The binder covers a largely hydrophobic patch of helices and a short, partly polar loop on an antirepressor protein C-terminal domain-containing protein from Moraxellaceae. The sequence shown may be just one domain of that protein. All structures and binding effects here are predicted by computer, not measured.

The target: MIQQNLPFVPVKSAGTTPSYCLSTVAKMLQLSPRKFIQWLATNHYIFKRQSQSAWEAYQSHVNSNLLTHHMIRIEHRSGEVSFEMQVRVTDKGINHFTQVLA

The starting antibody Fv, numbered sequentially along each chain: VH: EVQLLESGGGLVQPGGSLRLSCAASGFTFSSYAMSWVRQAPGKGLEWVSAIKKTPDIIYYADSVKGRFTISRDNSKNTLYLQMNSLRAEDTAVYYCAKLPSLADGEGFWGQGTLVTVSS VL: DIVMTQSPDSLAVSLGERATINCKSSQSLYLNFKKKNALAWYQQKPGQPPKLLIYWASTRESGVPDRFSGSGSGTDFTLTISSLQAEDVAVYYCQQYRSYPWTFGQGTKVEIK

Predicted starting complex, target first:
């Protein structure tokens, strides 16, 4: 498989430092997104409150600045608006997971 | 002092199997991704396989996919390579190695074990 | 797969003179988030396993003499031996660890002229 050097662009959150979605970080670490997310869940970095919920970061990893959350606004077909939390990885988190997984 | 010691090489007929082992000492084995690298007689180096610290994250060269299985036992500080359906072109010295990675730059190599696949 | 091509295939250099080995990759080895190139150089003396000389293209491994240096970026890399010694007779390999499968160059044999 030929892998190209893709640009990694952080997504700015409102008034905070840059962070990256889980799939982008998986690609940086030469992992499939599915395997990375499964590993994070198994090793207690992320969890779901219910089986259909979005992933959330454990507070200890938020406090240590490895993970953070980004609010995503979702507009449904009915015109209804909801908000969903998306787990993001900080620059410190990327360095940590590189040391642990690579 | 870091040491990597391969064993399990030998002479085998085409279609046969061998299991290589690599005993590691002098470093925290569980903290590093490990590789097998081979060198056919008089030829260059060919990376064969790697297993990350998380043992379910594994990569193979296309030439060995489906025939070779890398594994590790961190409690025994041992890396393994199960080689099945061996072919003449698999004849090589097989090295156990810790190669530079995205996480760290240190590199260590064993002395190698010879695998000969011949009728 | 990233193909690694070394030049020359062999090199004869007088004792004390400079030896230069080139390595070209079929794709960039630069990693933006590390700001480094994922390239290593190895020395293999006759009858011995390979030994790491350089990683991240230009970082010398501990215990490697100062006469060995690495340079280059992107797709073009160079190993330089500034003053060749008798013990430097070996085959030299470049290797990329940017993308799996990891791949080596074909090797460059260095001899004393």
């Amino acid at each position: 498989m030929i892998q190209q050097n893709l640009p990694f662009v952080p997504v700015k959150s409102a008034g905070t430092t840059p962070s990256y979605c889980l799939s982008t970080v998986a690609k940086m670490l030469q992992l499939s997104p599915r395997k990375f997310i499964q590993w994070l869940a198994t090793n207690h970095y992320i969890f779901k409150r219910q089986s259909q919920s979005a992933w959330e970061a454990y507070q200890s990893h938020v406090n240590s600045n490895l993970l953070t959350h980004h609010m995503i606004r979702i507009e449904h077909r009915s015109g209804e608006v909801s908000f969903e939390m998306q787990v993001r990885v900080t620059d410190k988190g990327i360095n940590h997971f590189t040391q642990v997984l690579a | 002092e870091v040491q990597l010691l391969e064993s399990g090489g030998g002479l085998v007929q085409p279609g046969g199997s061998l299991r290589l082992s690599c005993a590691a000492s002098g470093f925290t084995f569980s903290s590093y991704a490990m590789s097998w690298v081979r060198q056919a007689p008089g030829k260059g180096l060919e990376w064969v396989s790697a297993i990350k610290k998380t043992p379910d994250i594994i990569y193979y060269a296309d030439s060995v996919k489906g025939r070779f299985t890398i594994s590790r036992d961190n409690s025994k500080n041992t890396l393994y390579l199960q080689m099945n359906s061996l072919r003449a072109e698999d004849t090589a010295v097989y090295y156990c190695a810790k190669l530079p990675s995205l996480a760290d730059g240190e590199g260590f190599w064993g002395q190698g074990t010879l695998v000969t696949v011949s009728s | 797969d990233i193909v690694m091509t070394q030049s020359p295939d062999s090199l004869a250099v007088s004792l004390g003179e400079r030896a230069t080995i080139n390595c070209k990759s079929s794709q960039s080895l630069y990693l933006n988030f590390k700001k480094k190139n994922a390239l290593a150089w190895y020395q293999q003396k006759p009858g011995q396993p390979p030994k790491l000389l350089i990683y991240w293209a230009s970082t010398r491994e501990s215990g490697v003499p100062d006469r060995f240096s690495g340079s280059g970026s992107g797709t073009d890399f160079t190993l330089t031996i500034s003053s060749l010694q008798a013990e430097d007779v070996a085959v030299y390999y470049c290797q990329q660890y940017r993308s799996y499968p990891w791949t080596f160059g074909q090797g460059t044999k260095v001899e004393i002229k």

At the start, heavy CDR-H2 lies against target Leu31, Trp39 and Val100, while light CDR-L1 meets Met28 and Ile94. Heavy CDR-H3 and light CDR-L3 both reach the target's loop at Gln30. Each variant is compared with the parent sequence, the best design up to that point.

## Heavy 102 and light 33

Problem: What happens on changing heavy leucine 102 to phenylalanine and light phenylalanine 33 to leucine?

Solution: Computed binding goes down sharply. In the parent, heavy Leu102 rests against target Gln30, and light Phe33 covers Met28 and Ile94. The variant cannot be placed reliably on the target. Both sites stay hydrophobic, so shape may matter, though either substitution could be responsible.

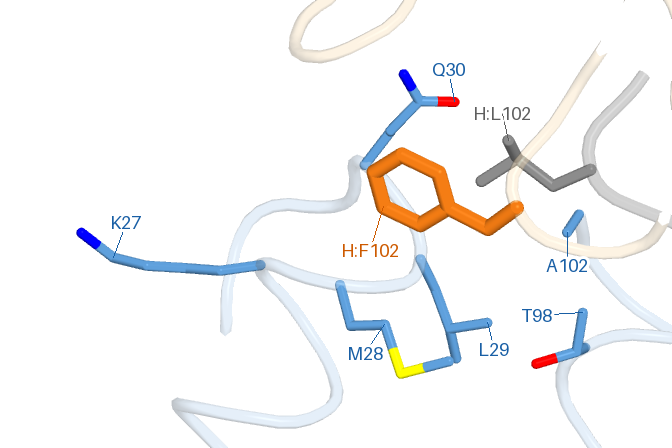
Heavy leucine 102 to phenylalanine near target Leu29 and Gln30, with the old side chain gray, the new one orange and the target's residues blue. Here and below, any dashes link polar atoms that lie close in one sampled model; the description keeps to bonds found in a majority of the models.

## Heavy 52 and 53

Problem: How does the design respond to heavy lysine 52 to arginine together with heavy lysine 53 to arginine?

Solution: Predicted binding is greatly improved. Heavy Arg52 keeps the lysine's contact with target Leu31 and its hydrogen bond to the Leu29 backbone, and adds a bond to the Leu101 backbone. Heavy Arg53 still bonds to the backbone of target Gln99, shifts from Val100 to Leu101 and Ala102, and gains a backbone-to-backbone hydrogen bond with Ala102.

The charge is unchanged, but arginine reaches farther and offers more hydrogen-bond donors, which probably suits exposed carbonyls near helix ends. The pair shares the credit, and both enter the parent sequence.

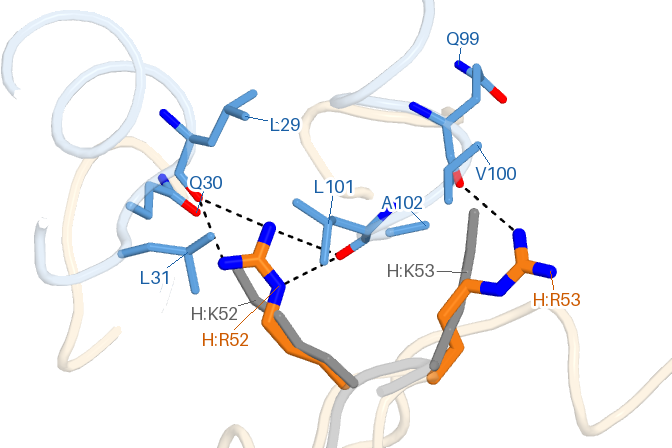
Heavy lysines 52 and 53 to arginine, beside target Leu29, Gln99, Leu101 and Ala102.

## Heavy 52 and 103

Problem: What follows from heavy arginine 52 to methionine plus heavy alanine 103 to serine?

Solution: The predicted effect is strongly negative, and no dependable pose emerges. Methionine's side chain cannot donate Arg52's hydrogen bonds to target Leu29 and Leu101. Serine adds a hydroxyl where heavy Ala103 nestles against target Thr98, Gln99 and Ala102. Either could be costly.

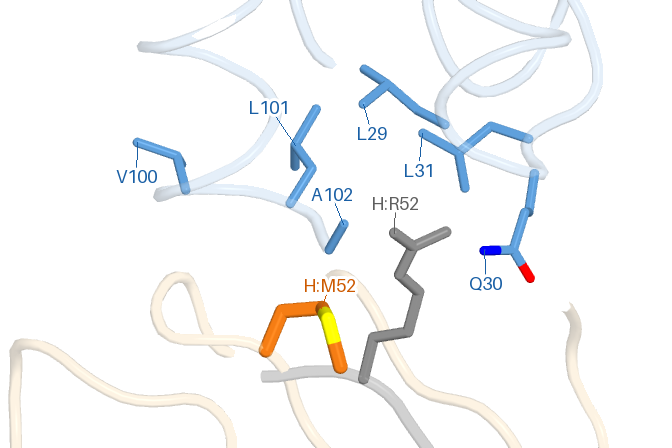
Heavy arginine 52 to methionine, near target Leu29, Leu31 and Leu101.

## Heavy 59

Problem: What does heavy tyrosine 59 to lysine do on its own?

Solution: This is a much poorer predicted binder. Tyr59 hydrogen-bonds to the backbone of target Gln30, whereas the variant's placement is uncertain. Lysine can donate hydrogen bonds too, but its flexible chain may be a poor stand-in for a hydroxyl held on a rigid ring.

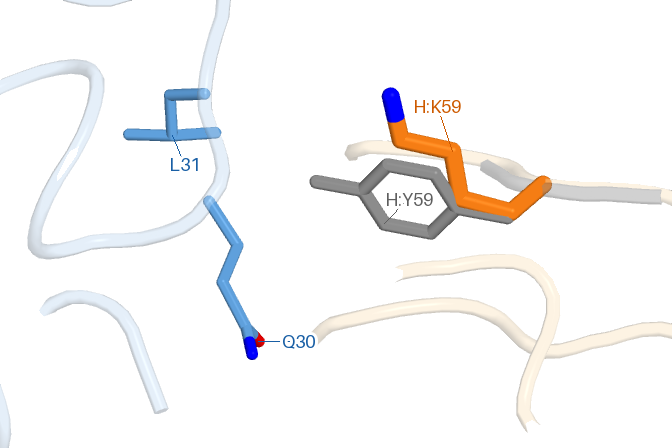
Heavy tyrosine 59 to lysine near target Gln30 and Leu31, with the variant laid onto the parent's pose.

## Heavy 53 and 59

Problem: How do heavy arginine 53 to phenylalanine and heavy tyrosine 59 to asparagine fare together?

Solution: They are predicted to destabilize the complex severely, and the model settles on no clear arrangement. Phenylalanine lacks side-chain donors for the backbone of target Gln99, and asparagine is probably too short to reach Gln30 as tyrosine does. Their separate costs are unknown.

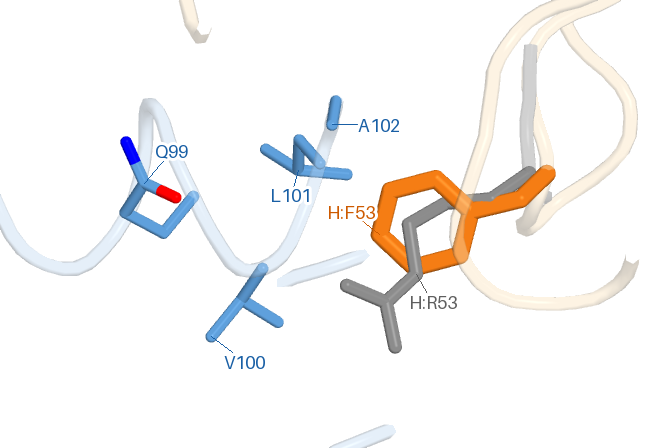
Heavy arginine 53 to phenylalanine near target Gln99 through Ala102, with the variant laid onto the parent's pose.

## Heavy 103

Problem: What is the effect of heavy alanine 103 to phenylalanine?

Solution: Computed binding drops steeply. The ring retains contact with target Thr98 and Ala102 and reaches Leu29, but alanine's contact and backbone hydrogen bond with Gln99 disappear. The extra bulk probably pushes the binder's backbone away from that helix.

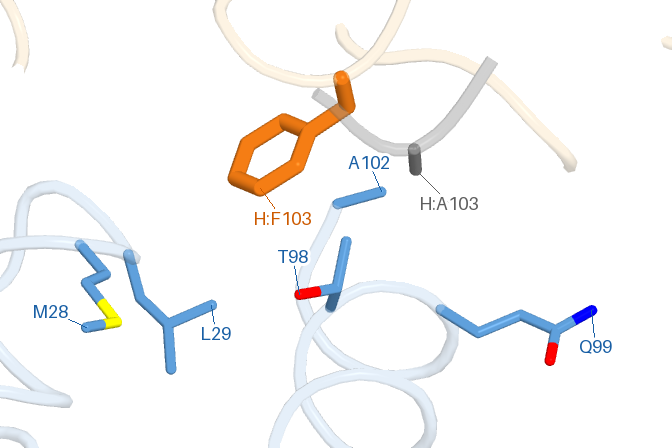
Heavy alanine 103 to phenylalanine, among target Leu29, Thr98, Gln99 and Ala102.

## Heavy 33 and light 34

Problem: What comes of heavy alanine 33 to isoleucine with light lysine 34 to tyrosine?

Solution: Predicted binding is greatly reduced, with no trustworthy pose. Heavy Ala33 only grazes target Ala102, and light Lys34 only grazes Thr98, so these contacts do not explain the loss. Bulkier side chains might disturb the binder's own loops.

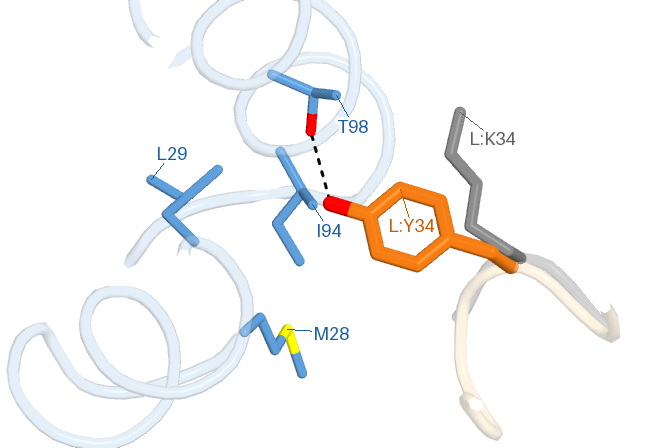
Light lysine 34 to tyrosine, near target Met28, Ile94 and Thr98.

## Light 98 and 99

Problem: How do light arginine 98 to serine and light serine 99 to threonine affect the complex?

Solution: Predicted binding is essentially unchanged. Light 98 bonds to target Gln30 through its own backbone, which serine does as well, and light 99 remains at the fringe of Gln30. Heavy Ala103 loses its packing against target Gln99 at little apparent cost. The parent sequence stays.

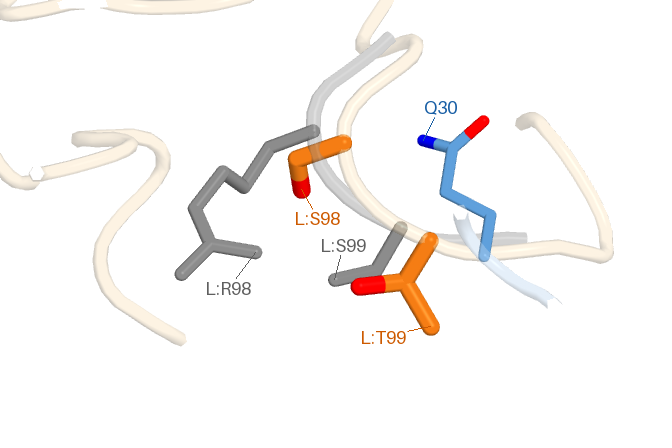
Light arginine 98 to serine and serine 99 to threonine, beside target Gln30.

## Heavy 102 and light 100

Problem: What if heavy leucine 102 to glycine is combined with light tyrosine 100 to lysine?

Solution: The variant is a far poorer predicted binder and has no well-defined position on the target. Both original side chains press against target Gln30. Glycine removes one surface and lysine makes the other flexible and charged, so the glutamine plausibly loses its enclosure.

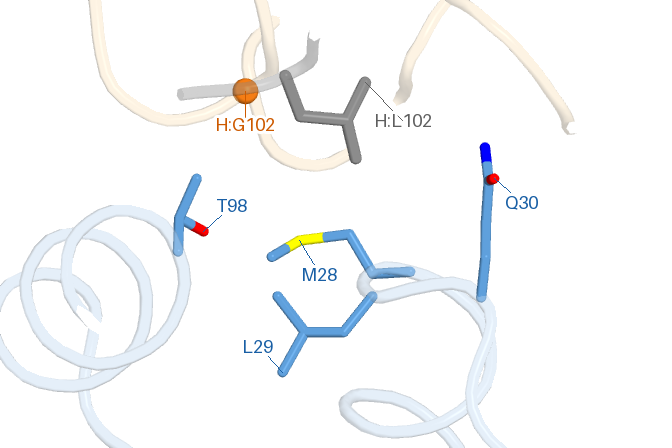
Heavy leucine 102 to glycine, near target Leu29 and Gln30.

## Heavy 57

Problem: What does heavy isoleucine 57 to phenylalanine bring?

Solution: Computed binding goes up. Isoleucine touches target Leu31 and Lys35, and phenylalanine extends that reach to Phe36, Trp39 and Leu101. A broad ring seems to fill this hydrophobic surface better.

Elsewhere, heavy Arg53 gains contact with target Val100 and light Phe33 with Leu29, while heavy Arg52 slips off Leu31 and heavy Ala103 stops packing against Gln99. Phe57 joins the parent sequence.

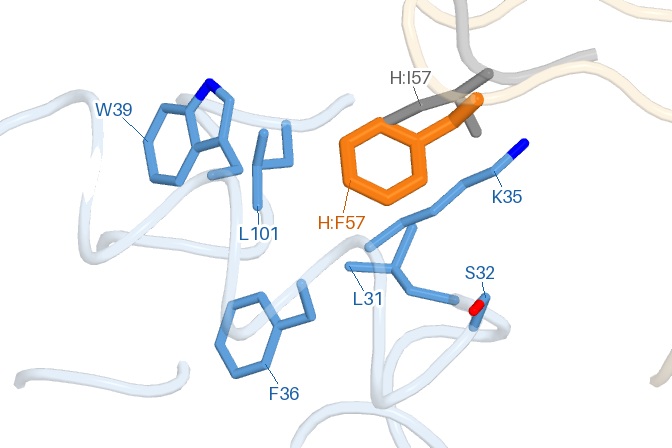
Heavy isoleucine 57 to phenylalanine, facing target Leu31, Lys35, Phe36, Trp39 and Leu101.

## Heavy 59 again

Problem: How does heavy tyrosine 59 to threonine compare with the parent?

Solution: The predicted effect is large and negative. Threonine has a hydroxyl but makes no lasting contact with the target. Heavy Arg52 picks up a bond to the Gln30 backbone and regains Leu31, and heavy Ala103 regains Gln99, yet these do not compensate. Together with lysine and asparagine, this suggests that position 59 needs both reach and rigidity.

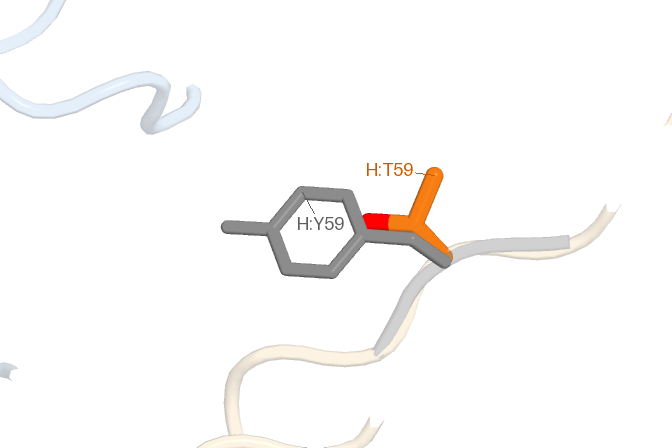
Heavy tyrosine 59 to threonine, with the old binder laid onto the new pose and no target residue close enough to draw.

## Heavy 56 and light 102

Problem: What results from heavy aspartate 56 to isoleucine and light tryptophan 102 to tyrosine?

Solution: The pair is predicted to stabilize the complex. Heavy Ile56 keeps its backbone hydrogen bond to target Lys35 and adds contact with Trp39, a natural partner for a hydrocarbon side chain. Light Tyr102 hydrogen-bonds to target Gln30, which tryptophan merely brushed.

Heavy Phe57 gives up target Trp39 and Leu101, and heavy Ala103 gives up Ala102. Either new contact could account for the net gain, and both substitutions are carried forward.

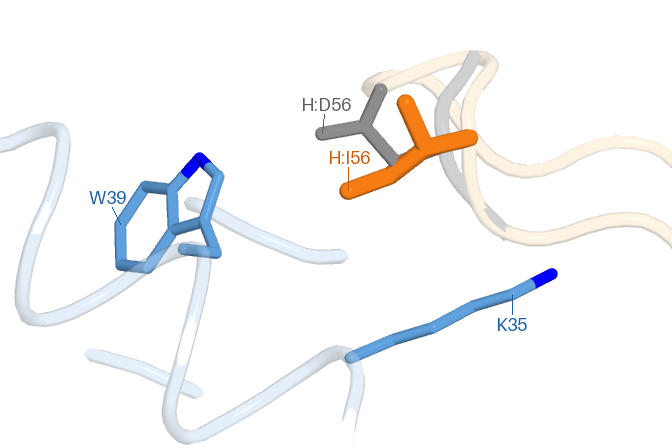
Heavy aspartate 56 to isoleucine, beside target Lys35 and Trp39.

## Heavy 31 and light 98

Problem: What happens with heavy serine 31 to lysine and light arginine 98 to asparagine?

Solution: Computed binding stays about level, and neither is adopted. Heavy 31 still only skims target Ala102. Light Asn98 preserves the backbone hydrogen bond to target Gln30, again suggesting that the side chain here matters little.

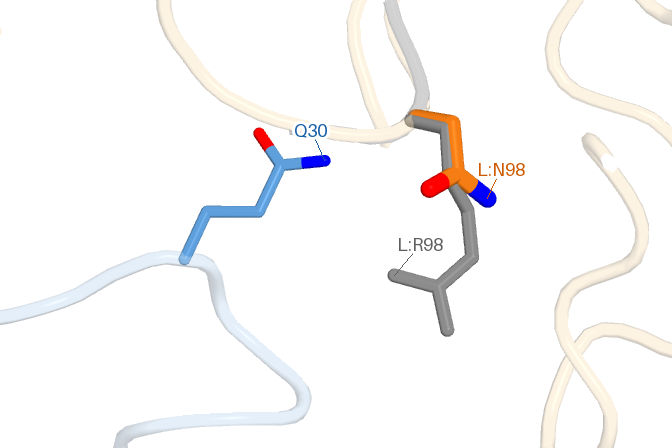
Light arginine 98 to asparagine, next to target Gln30.

## Heavy 33 and 103

Problem: How does the design take heavy alanine 33 to phenylalanine with heavy alanine 103 to aspartate?

Solution: Predicted binding is markedly reduced. Heavy Phe33 remains marginal to target Ala102. Heavy Asp103 touches Ala102 but loses the Thr98 contact and the backbone bond to Gln99, although heavy Arg52 regains target Leu31. A negative charge may sit badly near the helix's terminal carbonyls, but Phe33 could also contribute.

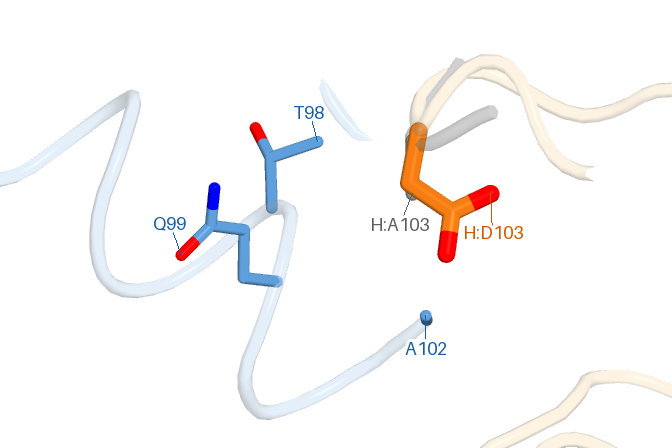
Heavy alanine 103 to aspartate, near target Thr98, Gln99 and Ala102.

## Heavy 57 again

Problem: What does heavy phenylalanine 57 to isoleucine do in the current parent?

Solution: Computed binding falls a long way. Phe57 lies against target Leu31, Lys35 and Phe36, while the isoleucine variant cannot be positioned with confidence. Isoleucine did support a pose earlier, so the intervening substitutions may have made the ring more important.

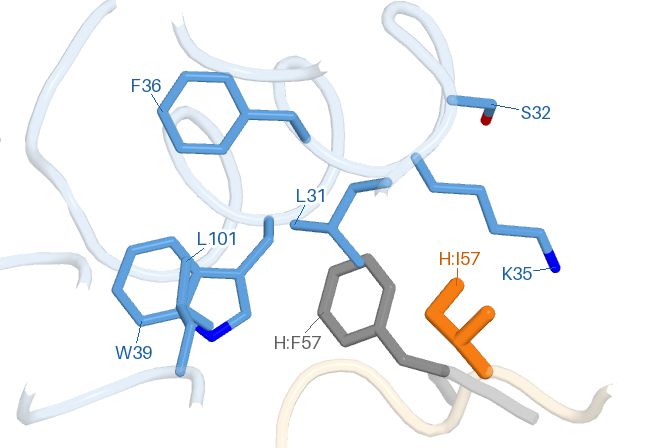
Heavy phenylalanine 57 to isoleucine, facing target Leu31, Lys35 and Phe36.

## Heavy 52 and 57

Problem: What is the outcome of heavy arginine 52 to proline plus heavy phenylalanine 57 to valine?

Solution: They are predicted to destabilize the complex greatly, leaving the binding mode unresolved. Proline cannot supply arginine's hydrogen bonds to target Leu29 and Leu101, and it may distort CDR-H2. Valine offers Leu31 and Phe36 even less surface than isoleucine. Either change could suffice.

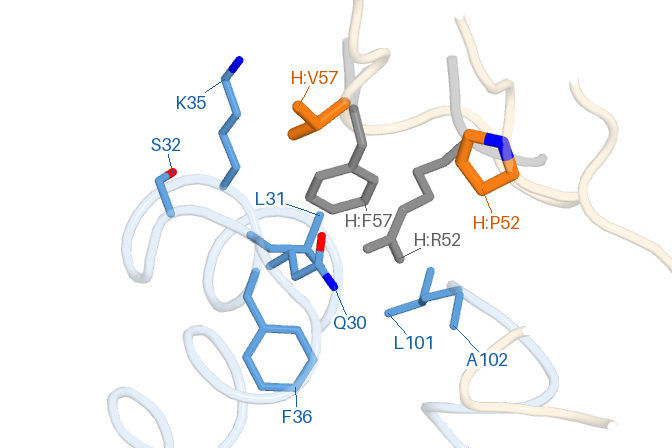
Heavy arginine 52 to proline and phenylalanine 57 to valine, near target Leu31, Phe36 and Leu101.

## What the target wants

The best design carries heavy Arg52, Arg53, Ile56 and Phe57 with light Tyr102. It is a far better predicted binder than the start, and its interface is modelled with confidence.

Its sequence: VH: EVQLLESGGGLVQPGGSLRLSCAASGFTFSSYAMSWVRQAPGKGLEWVSAIRRTPIFIYYADSVKGRFTISRDNSKNTLYLQMNSLRAEDTAVYYCAKLPSLADGEGFWGQGTLVTVSS VL: DIVMTQSPDSLAVSLGERATINCKSSQSLYLNFKKKNALAWYQQKPGQPPKLLIYWASTRESGVPDRFSGSGSGTDFTLTISSLQAEDVAVYYCQQYRSYPYTFGQGTKVEIK

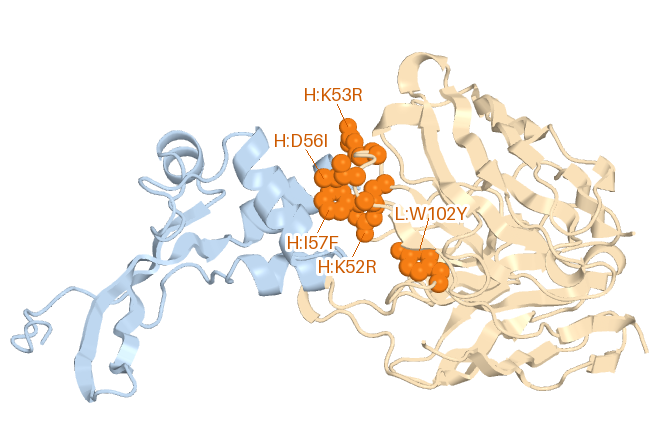
The final complex, with the target pale blue, the binder pale orange and side chains that differ from the start as orange spheres.

The predictions favor long hydrogen-bond donors facing the target's backbone: the arginine pair at heavy 52 and 53 for Leu29, Leu101 and Gln99, and tyrosine at heavy 59 for Gln30. They also favor an aromatic ring at heavy 57 against target Leu31, Lys35 and Phe36, and a small alanine at heavy 103 beside Thr98 and Gln99.

Other preferences rest only on paired substitutions. These are a hydrophobic heavy 56 against target Trp39, light Phe33 over Met28, Leu29 and Ile94, and an enclosure for Gln30 built from heavy Leu102, light Tyr100 and the hydrogen-bonding light Tyr102. Heavy 31 and light 98 and 99 appear tolerant of the changes tried.

The predictions argue against removing the donors at heavy 52 and 53, replacing heavy Tyr59 with a short or flexible residue, shrinking heavy 57, or enlarging heavy 103 and, less certainly, heavy 33.